# Designing an antibody Fv against a T9SS type A sorting domain-containing protein

Target, from Chryseobacterium scophthalmum (residues unprefixed): MILYNNPNNGNFSLKGNILEKETCTIKLYDMTGKFIHSQTLEKNKSQNIYLKEKLIRGTYMVQVNDSKNNNLANIKMIVKN

Starting Fv (heavy chain H:, light chain L:, each numbered sequentially): VH: QVQLVQSGAEVKKPGSSVKVSCKASGGSGFNGIVSWVRQAPGQGLEWMGWINVKLGLANYAQKFQGRVIITADESSNTAYMELNSLKSEDTAVYYCAKIRYTNDDPYNPSTQKLDTIWGQGTMVTVSS VL: DIVLTQTPLSLPVSLGDQASISCRSSQSLVDYLGINELHWYLQKPGQSPKLLIYKASNRASGVPDRFSGSGSGTDFTLKISRVEAEDLGVYFCSQHLENRPVTFGAGTKLELK

Predicted structure:
């Protein structure tokens, strides 16, 4: 599972074989574990995430879960201006 | 139930260093961040920095940048704060605190609770 | 850094009084979800701080209902409807909004007249 671009400005994409085969969910958290954003990634669709407002520069965690809420990946994401 | 137990009081001379430990016990260990906060006698709380143990990243308050080192040892469930080049104004009680958001509901994630647990504090006295 | 300004710094009361403590932030504390990320702690004499109110208005576990928090954006208030002896100590507001440095207000000492 790959997150790109990294670093980014709060707009990013995910790529991975399971994302083409089933619906997954991403959750974005800050370093304290505070929830920022959730998005459903439907299979065979664009895996692009566009946040409504700019994130503060820093490190975030992107959690990817499958349709049964099993954790597939935890990806460190770096936000720069 | 997680508890944070800190190392004992210390008396230090100016120019020396101190390393305060903070051990998590009675639970799953360190998840989330461990923050270090000090309180000079009769004064308010002053944030020094934090470490995200899972990410291996530490952040420091600008005032302490270059003098403080915050680390963690996952194998012993212990976090550390080292403050260098001590001065008399560094005399304070030093606290560790675990801060995390819990109760992640995929249908209602805005309902996360803030979970905080504080150590008992470690008095560090800096005197000549 | 986000500056939190508490008023008053000292609040003398008699037992049974209503008490009100203000916290003003230099920036909005509304997070990405529209939630106010302002928290209140009580530090009793000789003790570590303990979480009292989180996200402006939610009581932490075991906190009596005489404590209430309110406010939004930059202006927040903690109220105690009837002060008891166990409520004496120093109250701090605090924030850690999205990867920003943690900050605290200077504290409000609730003490007997």
């Amino acid at each position: 599972m790959i997150l790109y671009n990294n670093p980014n400005n709060g707009n990013f994409s995910l790529k991975g074989n399971i994302l083409e085969k089933e619906t997954c969910t991403i959750k974005l958290y800050d370093m304290t574990g505070k929830f920022i954003h959730s998005q459903t990634l439907e299979k065979n669709k664009s895996q692009n995430i566009y946040l409504k407002e700019k994130l503060i520069r820093g490190t975030y965690m992107v959690q990817v879960n499958d349709s049964k809420n099993n954790n597939l990946a935890n990806i460190k994401m770096i936000v720069k201006n | 139930q997680v508890q944070l137990v800190q190392s004992g009081a210390e008396v230090k001379k100016p120019g020396s260093s101190v390393k305060v430990s903070c051990k998590a016990s009675g639970g799953s260990g360190f998840n989330g961040i461990v923050s270090w906060v000090r309180q000079a006698p009769g004064q308010g709380l002053e944030w020094m920095g934090w470490i995200n143990v899972k990410l291996g990243l530490a952040n420091y308050a600008q005032k302490f940048q270059g003098r403080v080192i915050i680390t963690a040892d996952e194998s012993s469930n212990t976090a550390y704060m080292e403050l260098n080049s001590l001065k008399s104004e560094d005399t304070a009680v030093y606290y560790c605190a675990k801060i995390r958001y819990t109760n992640d509901d995929p249908y209602n994630p805005s309902t996360q609770k803030l979970d905080t647990i504080w150590g008992q504090g470690t008095m560090v006295t800096v005197s000549s | 850094d986000i500056v939190l300004t508490q008023t008053p710094l000292s609040l003398p009361v008699s037992l049974g009084d209503q008490a009100s403590i203000s916290c003003r932030s230099s920036q909005s504390l509304v997070d990405y979800l529209g939630i106010n990320e302002l928290h209140w702690y009580l530090q009793k004499p000789g003790q570590s701080p303990k979480l009292l109110i989180y996200k402006a208005s939610n009581r932490a576990s075991g906190v009596p209902d005489r404590f209430s928090g309110s406010g939004s954006g930059t202006d927040f208030t903690l109220k105690i409807s009837r002060v008891e002896a166990e409520d004496l100590g120093v109250y701090f507001c605090s924030q850690h909004l999205e990867n920003r440095p943690v900050t605290f207000g200077a504290g409000t000492k609730l003490e007997l007249k």

All structures and outcomes here are computed predictions, not experimental measurements.

## Round 1

What does H:R100->W/H:D104->L/L:E98->Y/L:R100->P do in CDR-H3 and CDR-L3?

Result: The modelled interaction gets weaker. Four charges are removed, but neither design settles into a reliable pose, so contacts cannot explain why. The start remains the incumbent, the best design so far.

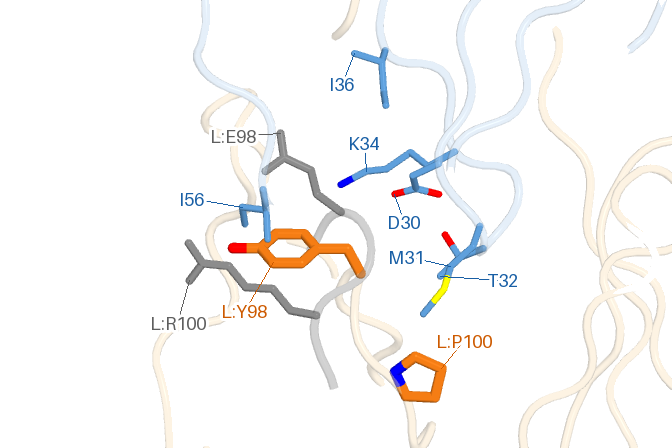
L:E98->Y/L:R100->P near D30, K34 and I56, with old side chains gray, new ones orange and target residues blue. Throughout, dashed lines are the polar contacts of just the one model drawn; the discussion ignores those that don't recur across predictions.

## Round 2

How does H:L57->V/H:S110->Y/L:Y32->I fare?

Result: The modelled interaction strengthens, making this the incumbent. A defined pose emerges: H:V57 in CDR-H2 rests on M31 and T59, H:Y110 in CDR-H3 on F35, and L:I32 in CDR-L1 on I36 and E53. Each meets a hydrophobic side chain, though their contributions cannot be separated.

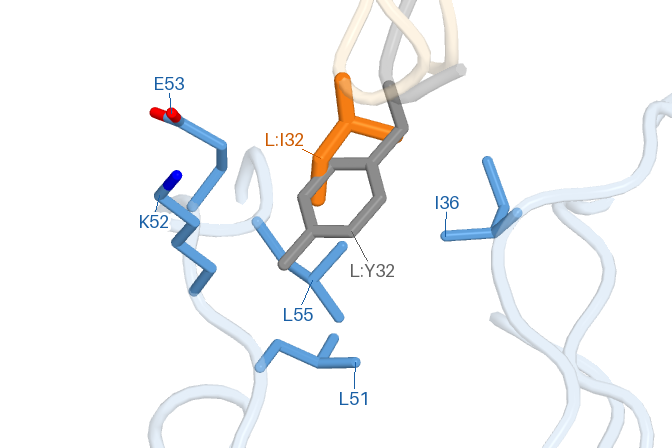
L:Y32->I near I36, E53 and L55.

## Round 3

What about H:I33->V in CDR-H1?

Result: The predicted interaction is stronger, and valine is kept. Both residues lie against M31 and T32, so the contacts leave the gain unexplained. One carbon fewer may simply fit this target loop better.

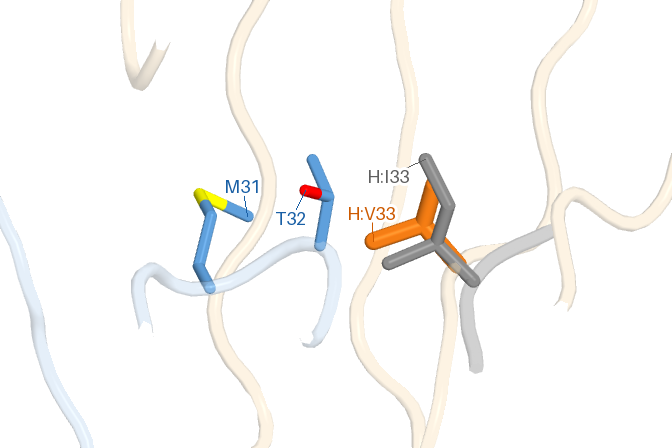
H:I33->V beside M31 and T32.

## Round 4

How does CDR-H3 respond to H:I99->E/H:Y107->L/H:P109->A/H:Q112->L?

Result: The modelled interaction becomes much weaker, with no dependable pose. In the incumbent, H:I99 grazes T32, H:Y107 meets N69, and H:P109 touches K27 and F35. H:Q112 hydrogen-bonds to the backbone of G33 and F35, which a leucine side chain cannot do.

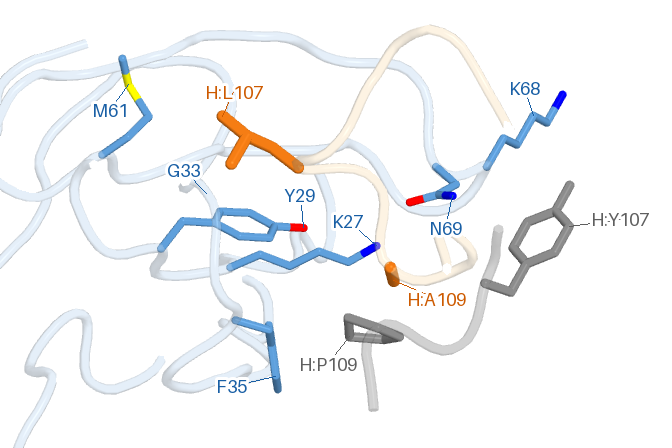
H:Y107->L/H:P109->A laid onto the earlier pose, near K27, F35 and N69.

## Round 5

What follows from H:N52->M/H:V57->Q/H:Y101->H/H:Q112->N in CDR-H2 and CDR-H3?

Result: The modelled interaction weakens sharply. H:H101 adds hydrogen bonds to T32 and H:Q57 to K76, but H:M52 trades the bond to M31's backbone for packing, and the shorter H:N112 loses the bond to G33. Contacts of H:L55, H:Y107 and H:Y110 also disappear. New hydrogen bonds apparently do not repay these losses.

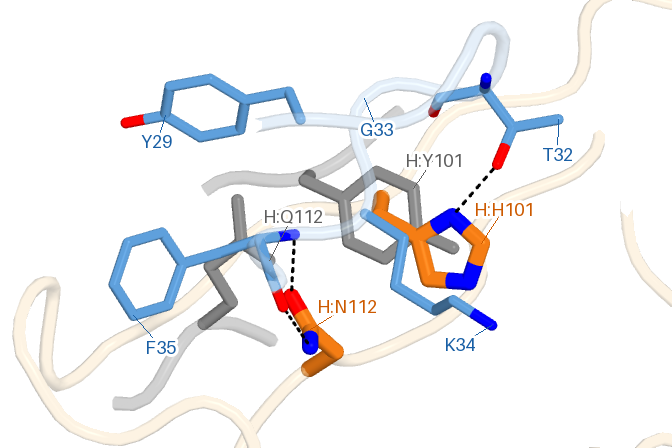
H:Y101->H/H:Q112->N beside T32, G33, K34 and F35.

## Round 6

What does H:P109->I do in CDR-H3?

Result: The predicted interaction weakens. Isoleucine still touches F35 but loses K27, and neighboring H:Y110 comes off F35. Proline's rigid ring may hold the loop so that both residues reach the target.

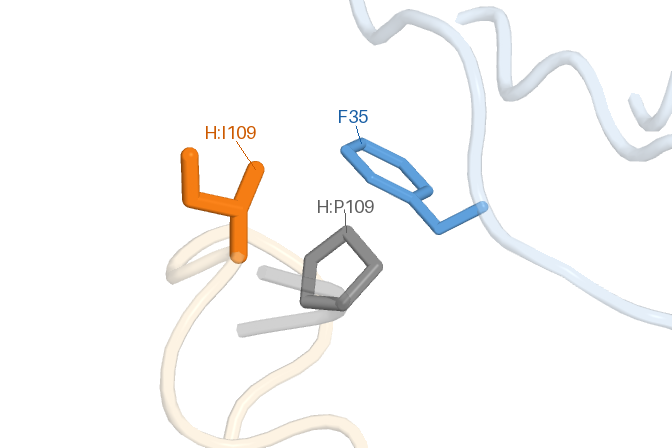
H:P109->I beside F35, with the old binder laid onto the new pose.

## Round 7

How does H:G32->S/L:I32->A/L:E37->Y fare in CDR-H1 and CDR-L1?

Result: A much weaker interaction is predicted, and the pose becomes uncertain. H:G32 only brushes T32, so likelier causes are shrinking L:I32, which covers I36 and E53, and removing the charge that pairs L:E37 with K34.

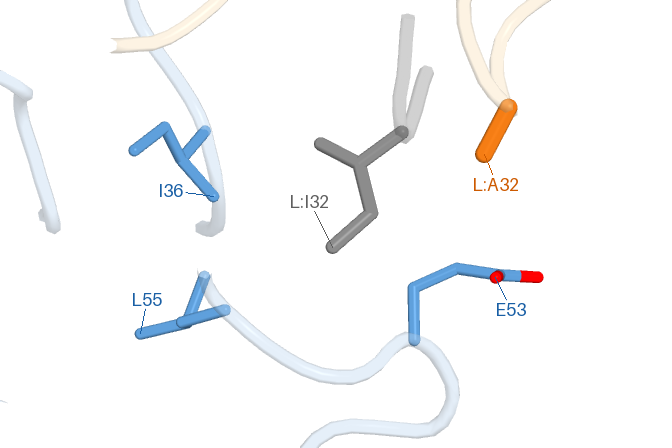
L:I32->A near I36, E53 and L55.

## Round 8

What happens with H:V33->I/H:I99->T/H:Y107->D/L:I32->Y?

Result: The modelled interaction is far weaker and lacks a reliable pose. The variant undoes round 3's gain, returns a bulky ring to the position facing I36, and makes two CDR-H3 residues, near T32 and N69, more polar.

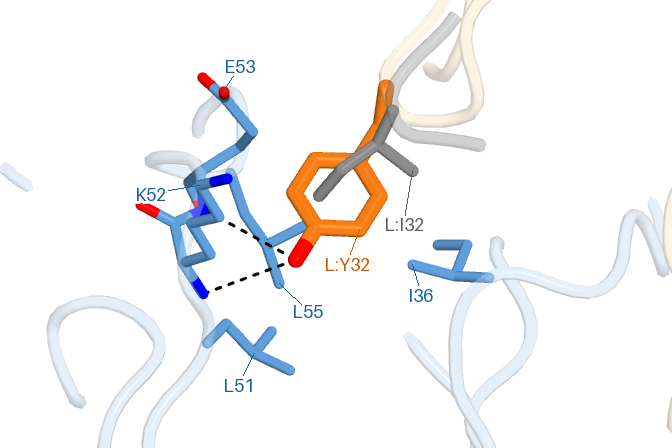
L:I32->Y near I36, E53 and L55.

## Round 9

What does H:I99->L/H:Y101->G/H:P109->A do in CDR-H3?

Result: The modelled interaction gets much weaker, leaving the pose unresolved. H:Y101 lies across T32, G33 and K34, and glycine has no side chain to cover them. Replacing it and H:P109 could also loosen the loop.

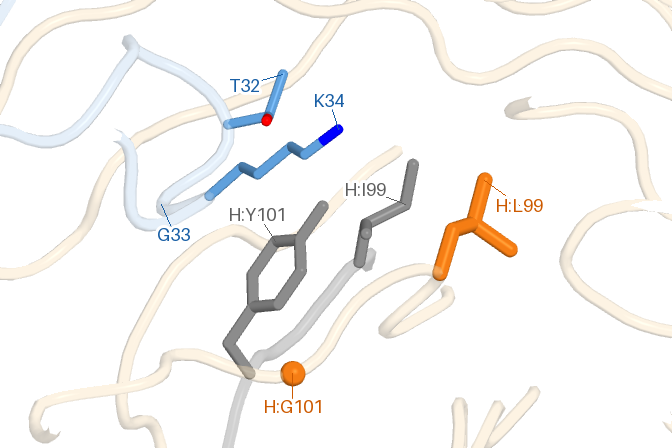
H:Y101->G/H:I99->L near T32, G33 and K34.

## Round 10

What about H:I99->D/H:Y101->H/L:I32->D/L:R100->T?

Result: Predicted binding weakens greatly, and no clear pose remains. In the incumbent's pose, L:D32 would put a charge beside nonpolar I36 and acidic E53, plausibly a poor match. The residues touching T32 through K34 (H:Y101) and I56 (L:R100) also shrink.

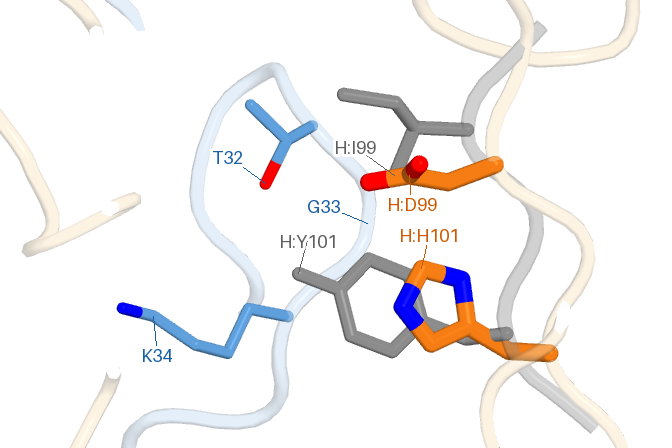
H:Y101->H/H:I99->D laid onto the earlier pose, near T32, G33 and K34.

## Round 11

How does H:N31->D/H:V57->S/H:I99->T/L:N99->M fare?

Result: The modelled interaction gets weaker. In CDR-L3, L:N99 hydrogen-bonds to Y60 and the backbone of M31 and T59; methionine touches more residues, including D30 and I56, but gives up those bonds. H:S57 also loses T59, while the other two mutated positions see no change in contacts.

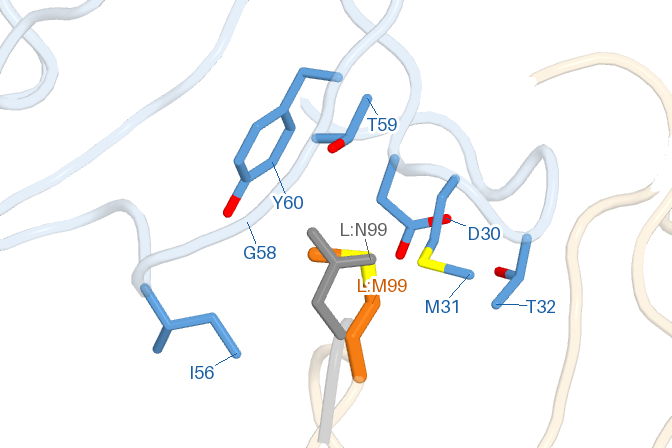
L:N99->M among D30, M31, I56, T59 and Y60.

## Round 12

What follows from H:N59->R/H:Y101->G/L:N99->F?

Result: The computed interaction is much weaker, without a trustworthy pose. The tyrosine's packing and L:N99's hydrogen bonds are removed together, and a long, charged side chain enters CDR-H2 where H:N59 meets M31. Any of these could contribute.

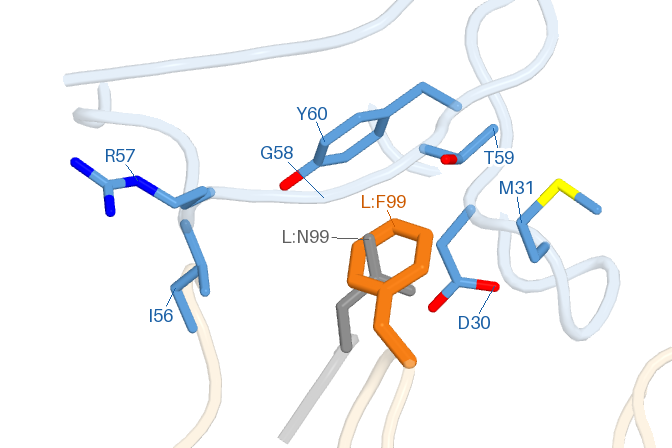
L:N99->F near M31, T59 and Y60.

## Round 13

What does H:G29->F/H:K54->Q/H:R100->W/L:E98->A do?

Result: The modelled interaction gets stronger, and this becomes the incumbent. L:E98 only skims D30, K34, I36 and I56, whereas alanine settles against I56, perhaps helped by removing an acid near D30. H:Q54 brushes M61, H:W100 brushes T32, and H:F29 makes no lasting contact. H:L55 gains a backbone hydrogen bond with K76.

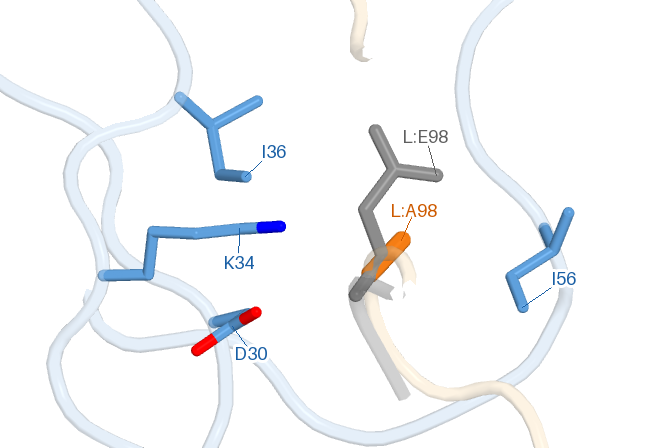
L:E98->A near D30, K34, I36 and I56.

## Round 14

What about H:L55->R/H:Y101->F/H:P106->T/H:Y107->P?

Result: The modelled interaction weakens markedly, and the pose is no longer clear. H:L55 in CDR-H2 nestles against M31, M61 and K76, where arginine would face two nonpolar residues and a like charge. CDR-H3 also loses a hydroxyl and has a proline moved near N69, so the cause is uncertain.

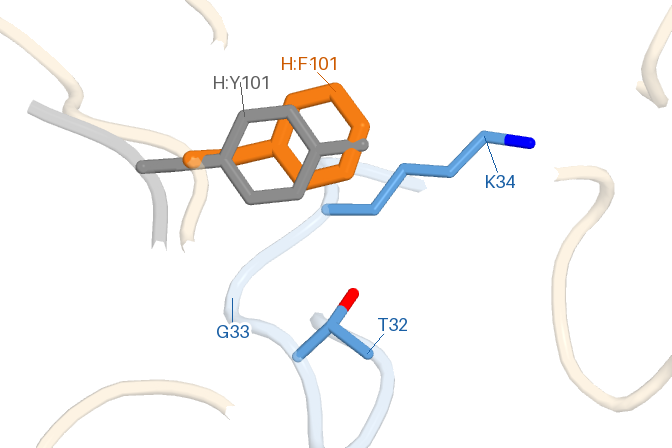
H:Y101->F beside T32, G33 and K34.

## Round 15

What does H:N52->D do in CDR-H2?

Result: A weaker interaction is predicted. Asparagine hydrogen-bonds to M31's backbone; aspartate bonds to T59 instead, and the pose shifts. H:W50 and H:L55 leave M31 for other partners. The amide's hydrogen-bond donor, which aspartate lacks, probably helps position the loop.

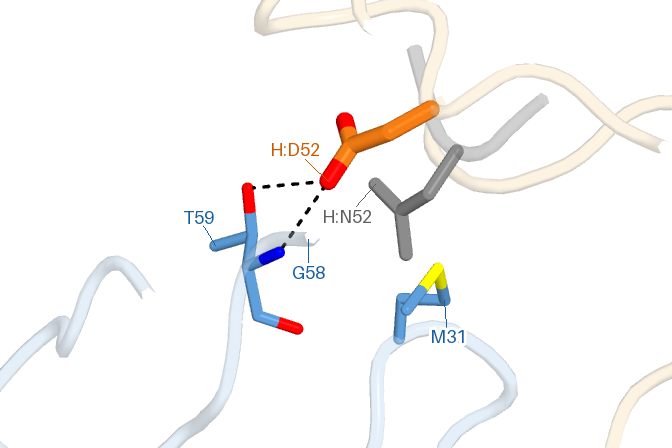
H:N52->D near M31, G58 and T59, with the old binder laid onto the new pose.

## Round 16

How does H:F30->R/H:V34->F/H:N103->I/H:D104->L fare around CDR-H1 and CDR-H3?

Result: The modelled interaction strengthens, giving a new incumbent. None of the old residues steadily touches the target, and among the new ones only H:I103 does, adding nonpolar contact with F35. Elsewhere, L:I32 gains I56 while H:V33 loses M31 and T32, so indirect effects may matter too.

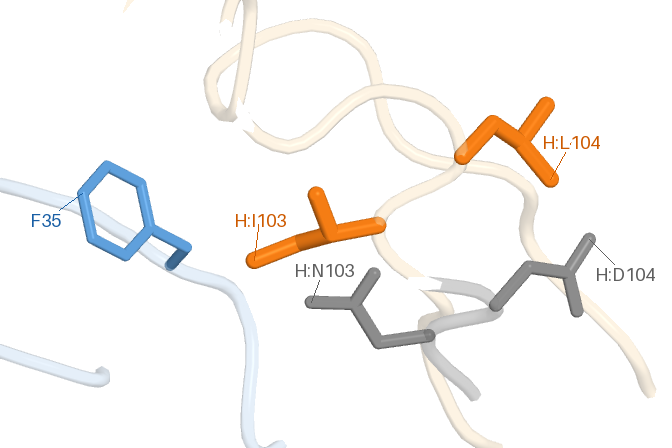
H:N103->I/H:D104->L near F35.

## Round 17

What happens with H:N59->H/L:I32->M/L:L33->P/L:N99->F?

Result: The modelled interaction gets far weaker. L:F99 spreads from I56 onto D30, M31 and G58 through Y60, and H:H59 sits closer to M31. However, both mutated CDR-L1 residues lose I36, and H:I103 leaves F35. Those losses seem to outweigh the added packing.

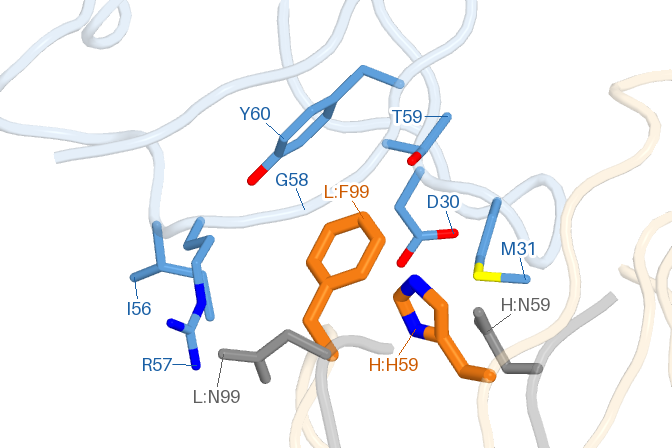
L:N99->F/H:N59->H near M31, I56 and Y60.

## The final design

The best design comes from round 16 and carries the mutations of rounds 2, 3, 13 and 16. Its predicted interaction is far stronger than the start's, with a well-defined modelled interface.

Final sequence: VH: QVQLVQSGAEVKKPGSSVKVSCKASGGSFRNGVFSWVRQAPGQGLEWMGWINVQLGVANYAQKFQGRVIITADESSNTAYMELNSLKSEDTAVYYCAKIWYTILDPYNPYTQKLDTIWGQGTMVTVSS VL: DIVLTQTPLSLPVSLGDQASISCRSSQSLVDILGINELHWYLQKPGQSPKLLIYKASNRASGVPDRFSGSGSGTDFTLKISRVEAEDLGVYFCSQHLANRPVTFGAGTKLELK

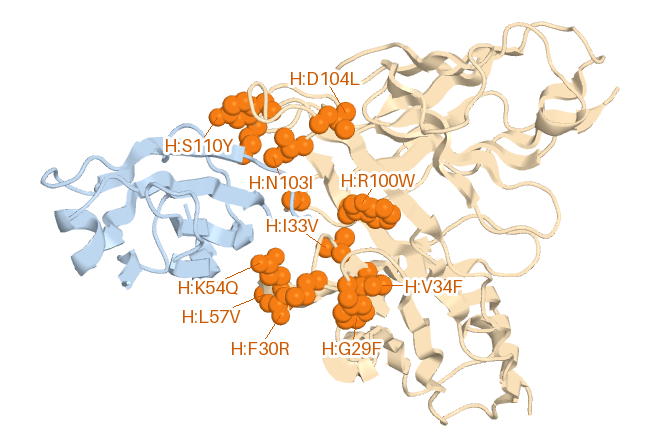
The final complex, with the target pale blue, the binder pale orange and side chains differing from the start as orange spheres.

## What does this target want from a binder?

The predictions favor a grip on the stretch from M31 to I36. Around M31, they favor an amide at H:N52 to bond with the backbone, flanked by aliphatic H:L55 and H:V57, with the leucine also reaching M61 and K76. K34 takes two acids, L:D31 and L:E37, and the ring of H:Y101. F35 takes nonpolar packing from H:I103, H:P109 and H:Y110, plus a backbone hydrogen bond from H:Q112. Branched aliphatic L:I32 and L:L33 cover I36, while small L:A98 sits by D30 and L:N99 by I56.

Single mutations support valine over isoleucine at H:33 and argue against aspartate at H:52 or isoleucine at H:109. Less certainly, since these changes always come with others, the predictions disfavor replacing H:Y101, H:Q112 or L:I32, putting large hydrophobic residues at L:99, and adding charge beside M31 or I36. Extra contacts are not enough when established ones are lost.